# Single changes in a nanobody against a Cytophagales nucleotidyltransferase domain protein

The target was a polymerase beta nucleotidyltransferase domain-containing protein from Cytophagales.

Target sequence (possibly one domain): MAIVTDLEKVNWKVTDIMKKHYGESLAKIILYGSYARGDFHEESDVDYVVLLDRENVSPFMEVTTTVSDRNDYYLETFIHISAVVVSHSQYLTSNRPFYKEVRKDGKVIYERGLVPSFA

Starting nanobody, numbered sequentially along the chain: QVQLVESGGGSVQAGGSLRLSCAASGSTSSIYVMGWFRQAPGKEREGVAALTTGGGETYYADSVKGRFTVSLDNAKNTVYLQMNSLKPEDTALYYCAAVAKYGNYGNFGASVNYWGQGTQVTVSA

In silico complex, binder last:
Amino acid sequence: MAIVTDLEKVNWKVTDIMKKHYGESLAKIILYGSYARGDFHEESDVDYVVLLDRENVSPFMEVTTTVSDRNDYYLETFIHISAVVVSHSQYLTSNRPFYKEVRKDGKVIYERGLVPSFA
Amino acid sequence: QVQLVESGGGSVQAGGSLRLSCAASGSTSSIYVMGWFRQAPGKEREGVAALTTGGGETYYADSVKGRFTVSLDNAKNTVYLQMNSLKPEDTALYYCAAVAKYGNYGNFGASVNYWGQGTQVTVSA
């Protein structure tokens, strides 16, 4: 099976989950880590950074917000979704090594207001 | 697995300061959120402060904003909580908490994967 087909289904599901909980606050979702690089293994999480147009985002609260949907997906598919939810403005101003890696290897899978494009 | 060990609790007078530490050991490379919760007698546990280990984004509860500062030493996998201008209502058992990528496994409905045992902070009027 083609990895792109399975990954596209996961990306769509993550986008659906995040739009359900965040609506218009949801600015962008970025796939990163081994699935973005292509060096994943069977036990790898699919890693996402979720950017909200909101200040003072509680990462503990937002993990709690989405945990049921992500656990349900795991029970159905055995795919682990890992999502860190952060302020879009803090992401944009950060020069930390982690975000350099995300910008280098990451793939934007959702951005509010963008028209889908074919690659 | 991850173990979290808090230290730095104690008793102070109102207006005083304390610094809490939480050292993480074990499989710590998977941790992507660390922070602090507290629970006062007869109350529900509440989030106090948190940060992301990768990007360094911070969060503070409204009741502590401007008085408490959370920080991380990535090399030591240690999160700190600097507590200034302490008030009697800050009296609580303070818990270190962490979220790991694989750590949601096996604990459905819960967001935090690892908890410390807690360290008591007591603020006298």
């Amino acid at each position: 099976m083609a990895i792109v087909t399975d990954l596209e289904k996961v990306n769509w599901k993550v986008t659906d989950i995040m739009k359900k909980h965040y609506g218009e606050s949801l600015a962008k979702i970025i796939l990163y880590g081994s699935y973005a690089r292509g060096d994943f293994h069977e036990e790898s999480d699919v890693d996402y950074v979720v950017l909200l147009d909101r200040e003072n985002v509680s990462p503990f609260m937002e993990v709690t917000t989405t945990v049921s949907d992500r656990n349900d997906y795991y029970l159905e598919t055995f795919i682990h979704i890992s999502a860190v939810v952060v302020s879009h403005s803090q992401y944009l101003t950060s020069n930390r090594p982690f975000y350099k890696e995300v910008r280098k290897d990451g793939k934007v899978i959702y951005e509010r207001g963008l028209v889908p494009s074919f690659a | 697995q991850v173990q979290l060990v808090e230290s730095g609790g104690g008793s102070v007078q109102a207006g005083g300061s304390l610094r809490l530490s939480c050292a993480a050991s074990g499989s710590t490379s998977s941790i992507y959120v660390m922070g602090w919760f507290r629970q006062a007698p007869g109350k529900e546990r509440e989030g106090v402060a948190a940060l992301t280990t990768g990007g360094g984004e911070t969060y503070y509860a409204d009741s502590v904003k401007g008085r408490f500062t959370v920080s991380l030493d990535n090399a030591k996998n240690t999160v700190y909580l600097q507590m200034n201008s302490l008030k009697p209502e800050d009296t609580a058992l303070y818990y270190c908490a962490a979220v790991a990528k694989y750590g949601n496994y096996g604990n459905f409905g819960a967001s935090v994967n690892y908890w410390g045992q807690g360290t008591q902070v007591t603020v006298s009027a």

All structures and effects were computed, and none was measured in an experiment.

## E57D

Binder E57, in CDR2, lay against target V86, Q90 and Y99 and hydrogen-bonded to Y99. Shortening it to aspartate was predicted to improve binding greatly, and this mutant became the incumbent. D57 kept the V86 and Y99 contacts, including the hydrogen bond, but left Q90. Elsewhere, binder Y105 gained contact with target I81, and binder G55 lost its backbone hydrogen bond to target R96. The shorter acid may have reached Y99 with a better-seated loop.

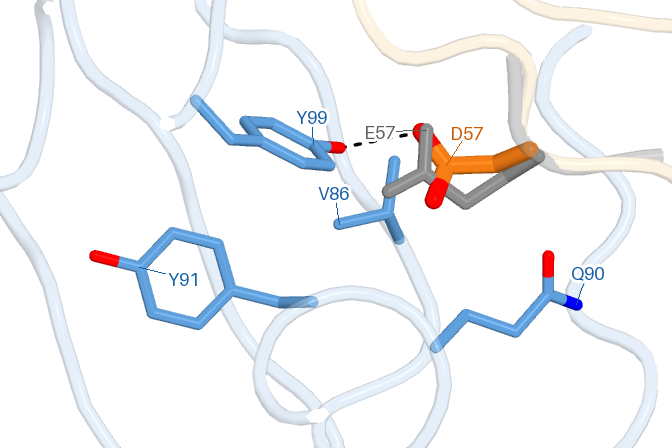
E57D beside target V86, Q90, Y91 and Y99, with the old side chain gray, the new one orange and target residues blue. The close-ups each come from a single predicted structure, whose polar contacts are dashed; the text counts only contacts that most of the models share.

## S111Y

Tyrosine replaced S111 of CDR3, which touched target V63 and T64 and hydrogen-bonded to T64. Computed binding went down sharply. The mutant could not be placed reliably on the target, possibly because the ring was too large for a site so close to the helix.

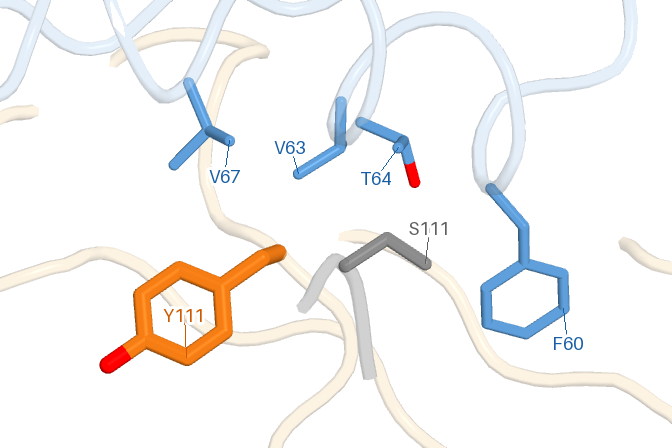
S111Y overlaid on the incumbent's pose, with target F60, V63, T64 and V67.

## G35H

G35 of CDR1 only grazed target F60. Changing it to histidine was expected to hurt badly. No dependable binding mode emerged, and the added side chain probably intruded on the space that received F60.

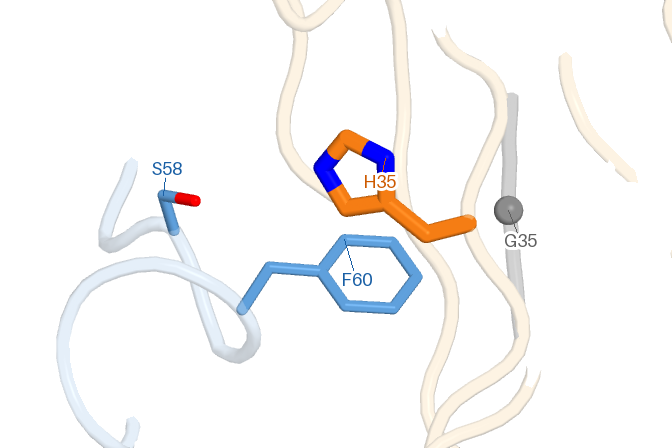
G35H overlaid on the incumbent's pose, with target S58 and F60.

## G56Q

This mutant put glutamine at G56 of CDR2, which had marginal contact with target R96. A large reduction in affinity was predicted, and the complex was left uncertain. The turn may have needed backbone angles that glycine adopts most easily.

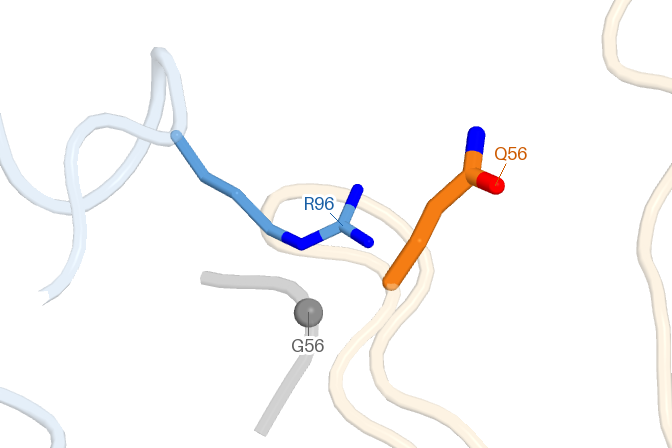
G56Q near target R96.

## D57S

Serine replaced binder D57, which contacted target V86 and Y99 and hydrogen-bonded to the latter. The change was predicted to impair binding severely. No reliable structure resulted, but serine, though small and polar, was perhaps too short to stand in for the carboxylate.

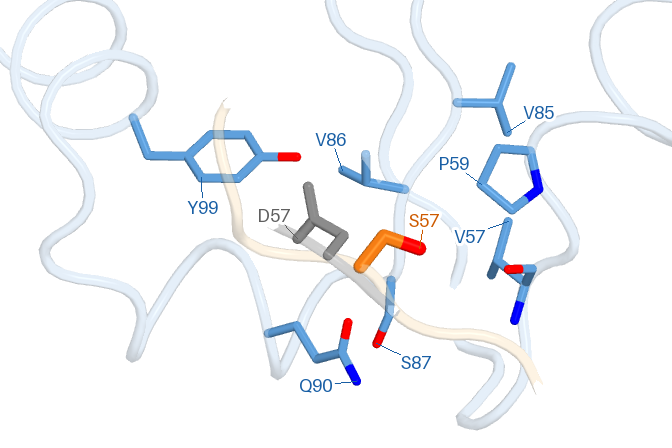
D57S among target residues including V86, Q90 and Y99.

## D57P

The same aspartate, with its contacts to target V86 and Y99, was next changed to proline. Computed binding fell steeply, and the nanobody's placement was unresolved. Proline's side chain cannot hydrogen-bond, and its ring restricts the backbone, so either property could have been responsible.

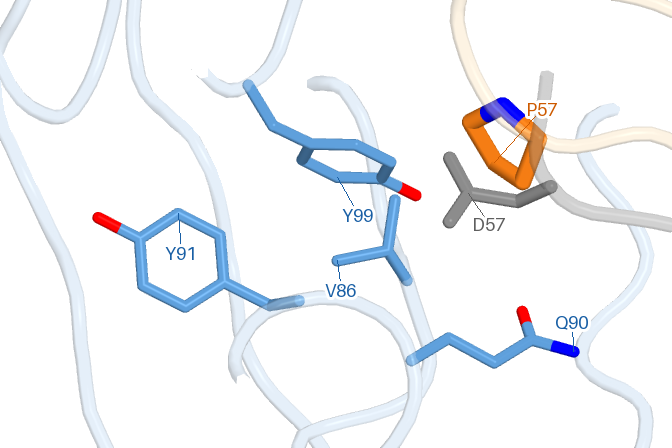
D57P with target V86, Q90, Y91 and Y99.

## V99A

V99 of CDR3 rested against target F60 and V63. Trimming it to alanine was expected to reduce affinity greatly. The new contacts could not be established, but losing two methyl groups probably opened a gap over this hydrophobic helix face.

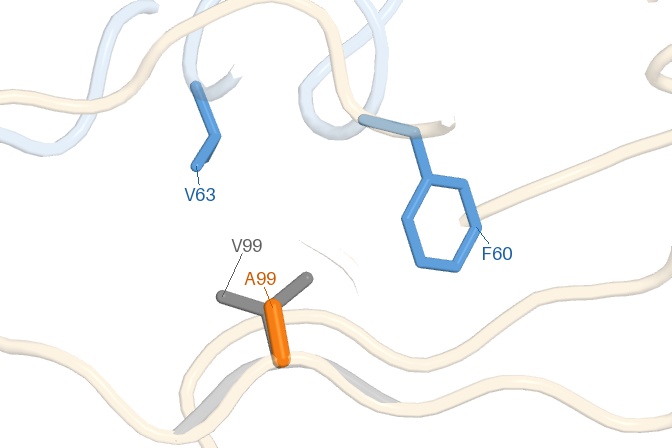
V99A overlaid on the incumbent's pose, with target F60 and V63.

## V99G

Glycine at binder V99 removed the whole side chain that met target F60 and V63. This too was expected to hurt greatly, and it gave no trustworthy complex. Both truncations pointed to a need for nonpolar bulk, and glycine may also have loosened the base of CDR3.

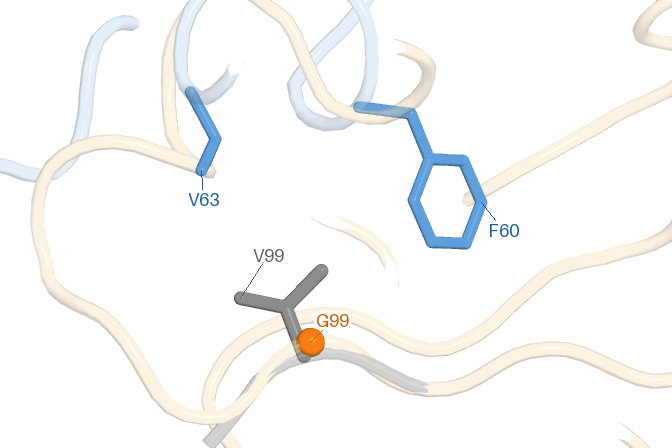
V99G overlaid on the incumbent's pose, with target F60 and V63.

## G54F

In the incumbent, G54 of CDR2 lightly brushed target R96 and F98. With phenylalanine there, computed binding dropped far. The binding mode was unsettled. Although aromatic target residues lay nearby, the ring may have crowded them or distorted the glycine-rich turn.

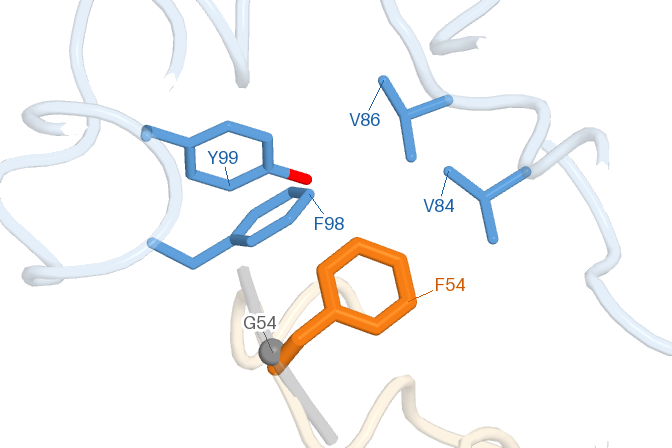
G54F with target V84, V86, F98 and Y99.

## Y102V

Valine replaced Y102 of CDR3, which leaned on target D45. Binding was predicted to be strongly impaired, and no clear placement was found. A short, branched hydrocarbon probably suited this acidic loop less well than tyrosine, with its longer reach and hydrogen-bonding hydroxyl.

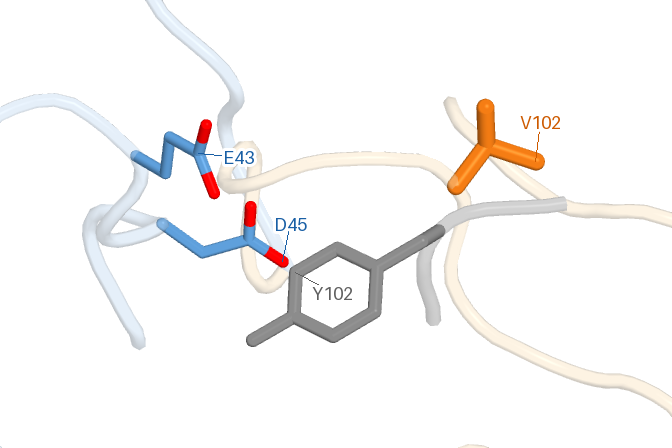
Y102V overlaid on the incumbent's pose, with target E43 and D45.

## T58Q

T58 of CDR2 hydrogen-bonded through its backbone to target Q90. The change to glutamine was expected to reduce affinity by a wide margin. Q58 kept only faint contact with Q90, while binder G55 regained its backbone bond to target R96. Threonine's branched side chain may have held the backbone in position for Q90.

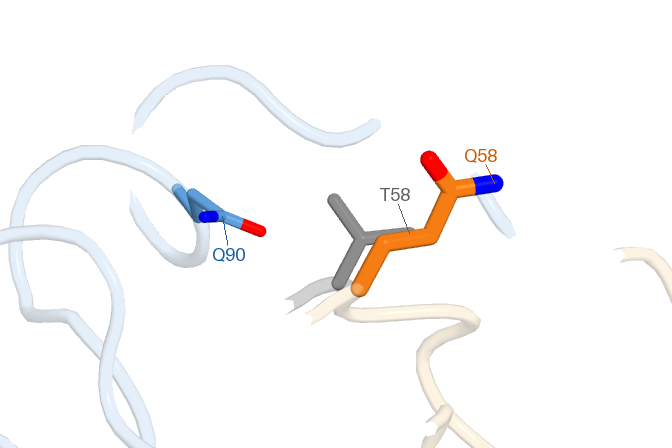
T58Q beside target Q90.

## V33I

V33 of CDR1, which sat against target P59 and F60, was lengthened to isoleucine. The change was expected to enhance affinity, and E57D/V33I became the incumbent. I33 touched the same residues, while binder Y105 lost its packing against target I81. The extra carbon probably filled the hydrophobic contact more completely while preserving valine's branched shape.

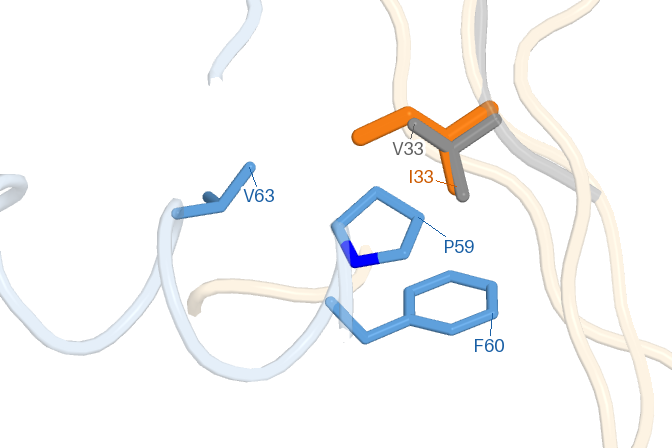
V33I with target P59, F60 and V63.

## V112A

Alanine replaced V112 of CDR3, another neighbor of target F60. Computed binding went far below the incumbent's. No well-defined complex was obtained, but the smaller side chain likely left the F60 ring less enclosed.

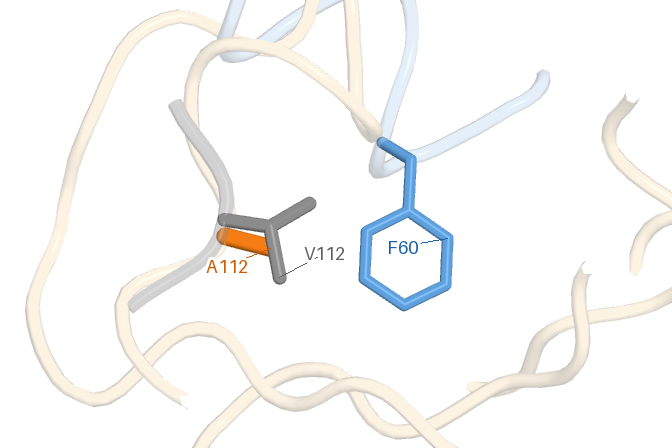
V112A overlaid on the incumbent's pose, with target F60.

## Y32W

Binder Y32, in CDR1, contacted target V84. Tryptophan there was predicted to impair binding substantially. W32 kept V84 and also reached target S82, so the contacts did not explain the loss.

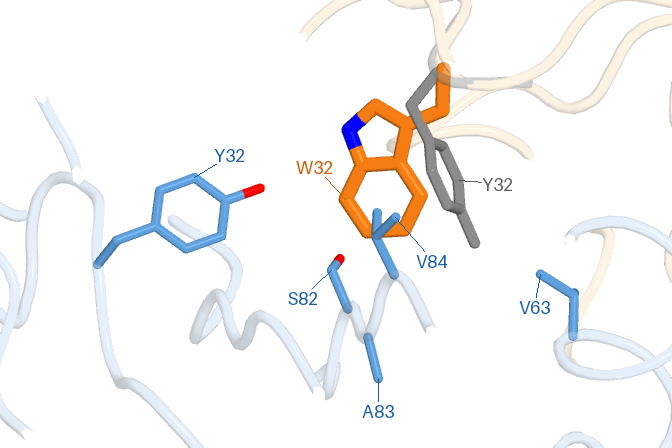
Binder Y32W with the target's own Y32, V63, S82, A83 and V84.

## A97D

A97, at the start of CDR3, touched target F60. Changing it to aspartate was expected to hurt severely. The mutant had no reliable docked arrangement, plausibly because burying a charge beside a nonpolar ring is costly.

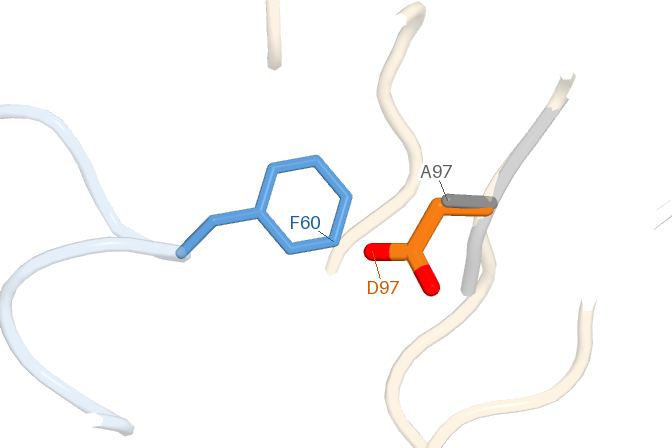
A97D overlaid on the incumbent's pose, with target F60.

## N104I

Isoleucine replaced N104 of CDR3, which touched target V67 and formed a backbone hydrogen bond to target N71. Computed binding was essentially unchanged, and the incumbent was retained. I104 made no consistent target contact, suggesting that the asparagine's contacts had contributed little.

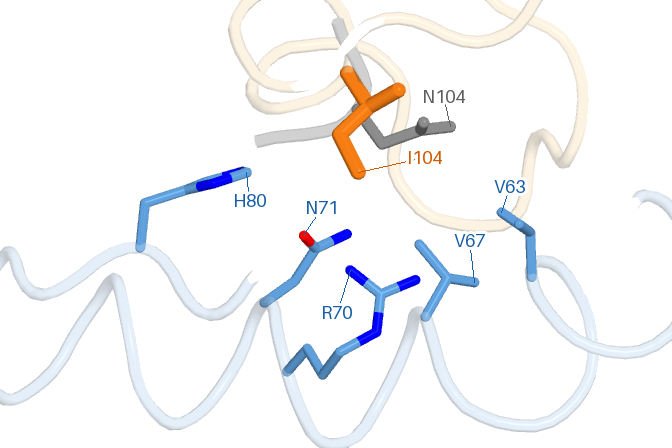
N104I with target V63, V67, R70, N71 and H80.

## The final design and the target's preferences

The best design was E57D/V33I. It was predicted to bind far better than the starting nanobody, and its interface was modelled with moderate confidence.

Final sequence: QVQLVESGGGSVQAGGSLRLSCAASGSTSSIYIMGWFRQAPGKEREGVAALTTGGGDTYYADSVKGRFTVSLDNAKNTVYLQMNSLKPEDTALYYCAAVAKYGNYGNFGASVNYWGQGTQVTVSA

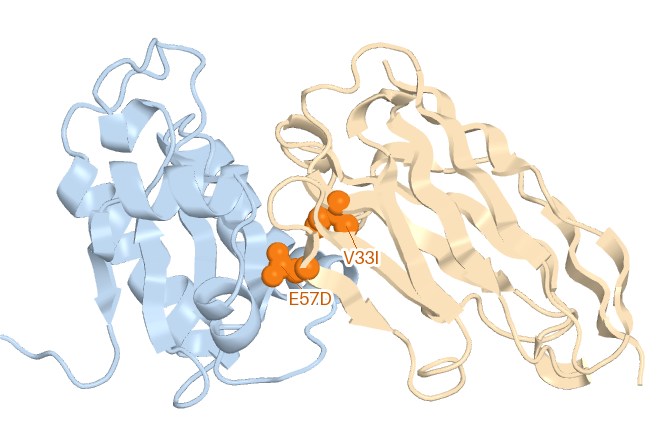
The final complex, with the target pale blue, the binder pale orange and the E57D/V33I side chains as orange spheres.

The predictions favored a closely fitted nonpolar pocket around target P59, F60 and V63, lined by binder I33, F37, A50, A97, V99 and V112. Isoleucine was preferred to valine at binder position 33, and valine to smaller residues at 99 and 112. Binder G35 and A97 were best left small and uncharged, while F37 and A50 went untested.

Around that pocket, they favored specific polar partners: binder D57 for target Y99, S111 for target T64, Y102 for the target's E43 to D45 loop, and threonine at binder position 58. The modelled salt bridge from binder K101 to target D47 was not probed, and binder position 104 tolerated isoleucine.

On these predictions, the changes to avoid were hollowing out, crowding or charging the F60 pocket, replacing the short acid at binder position 57, putting large side chains on the CDR2 glycines 54 and 56, and enlarging binder Y32 or S111.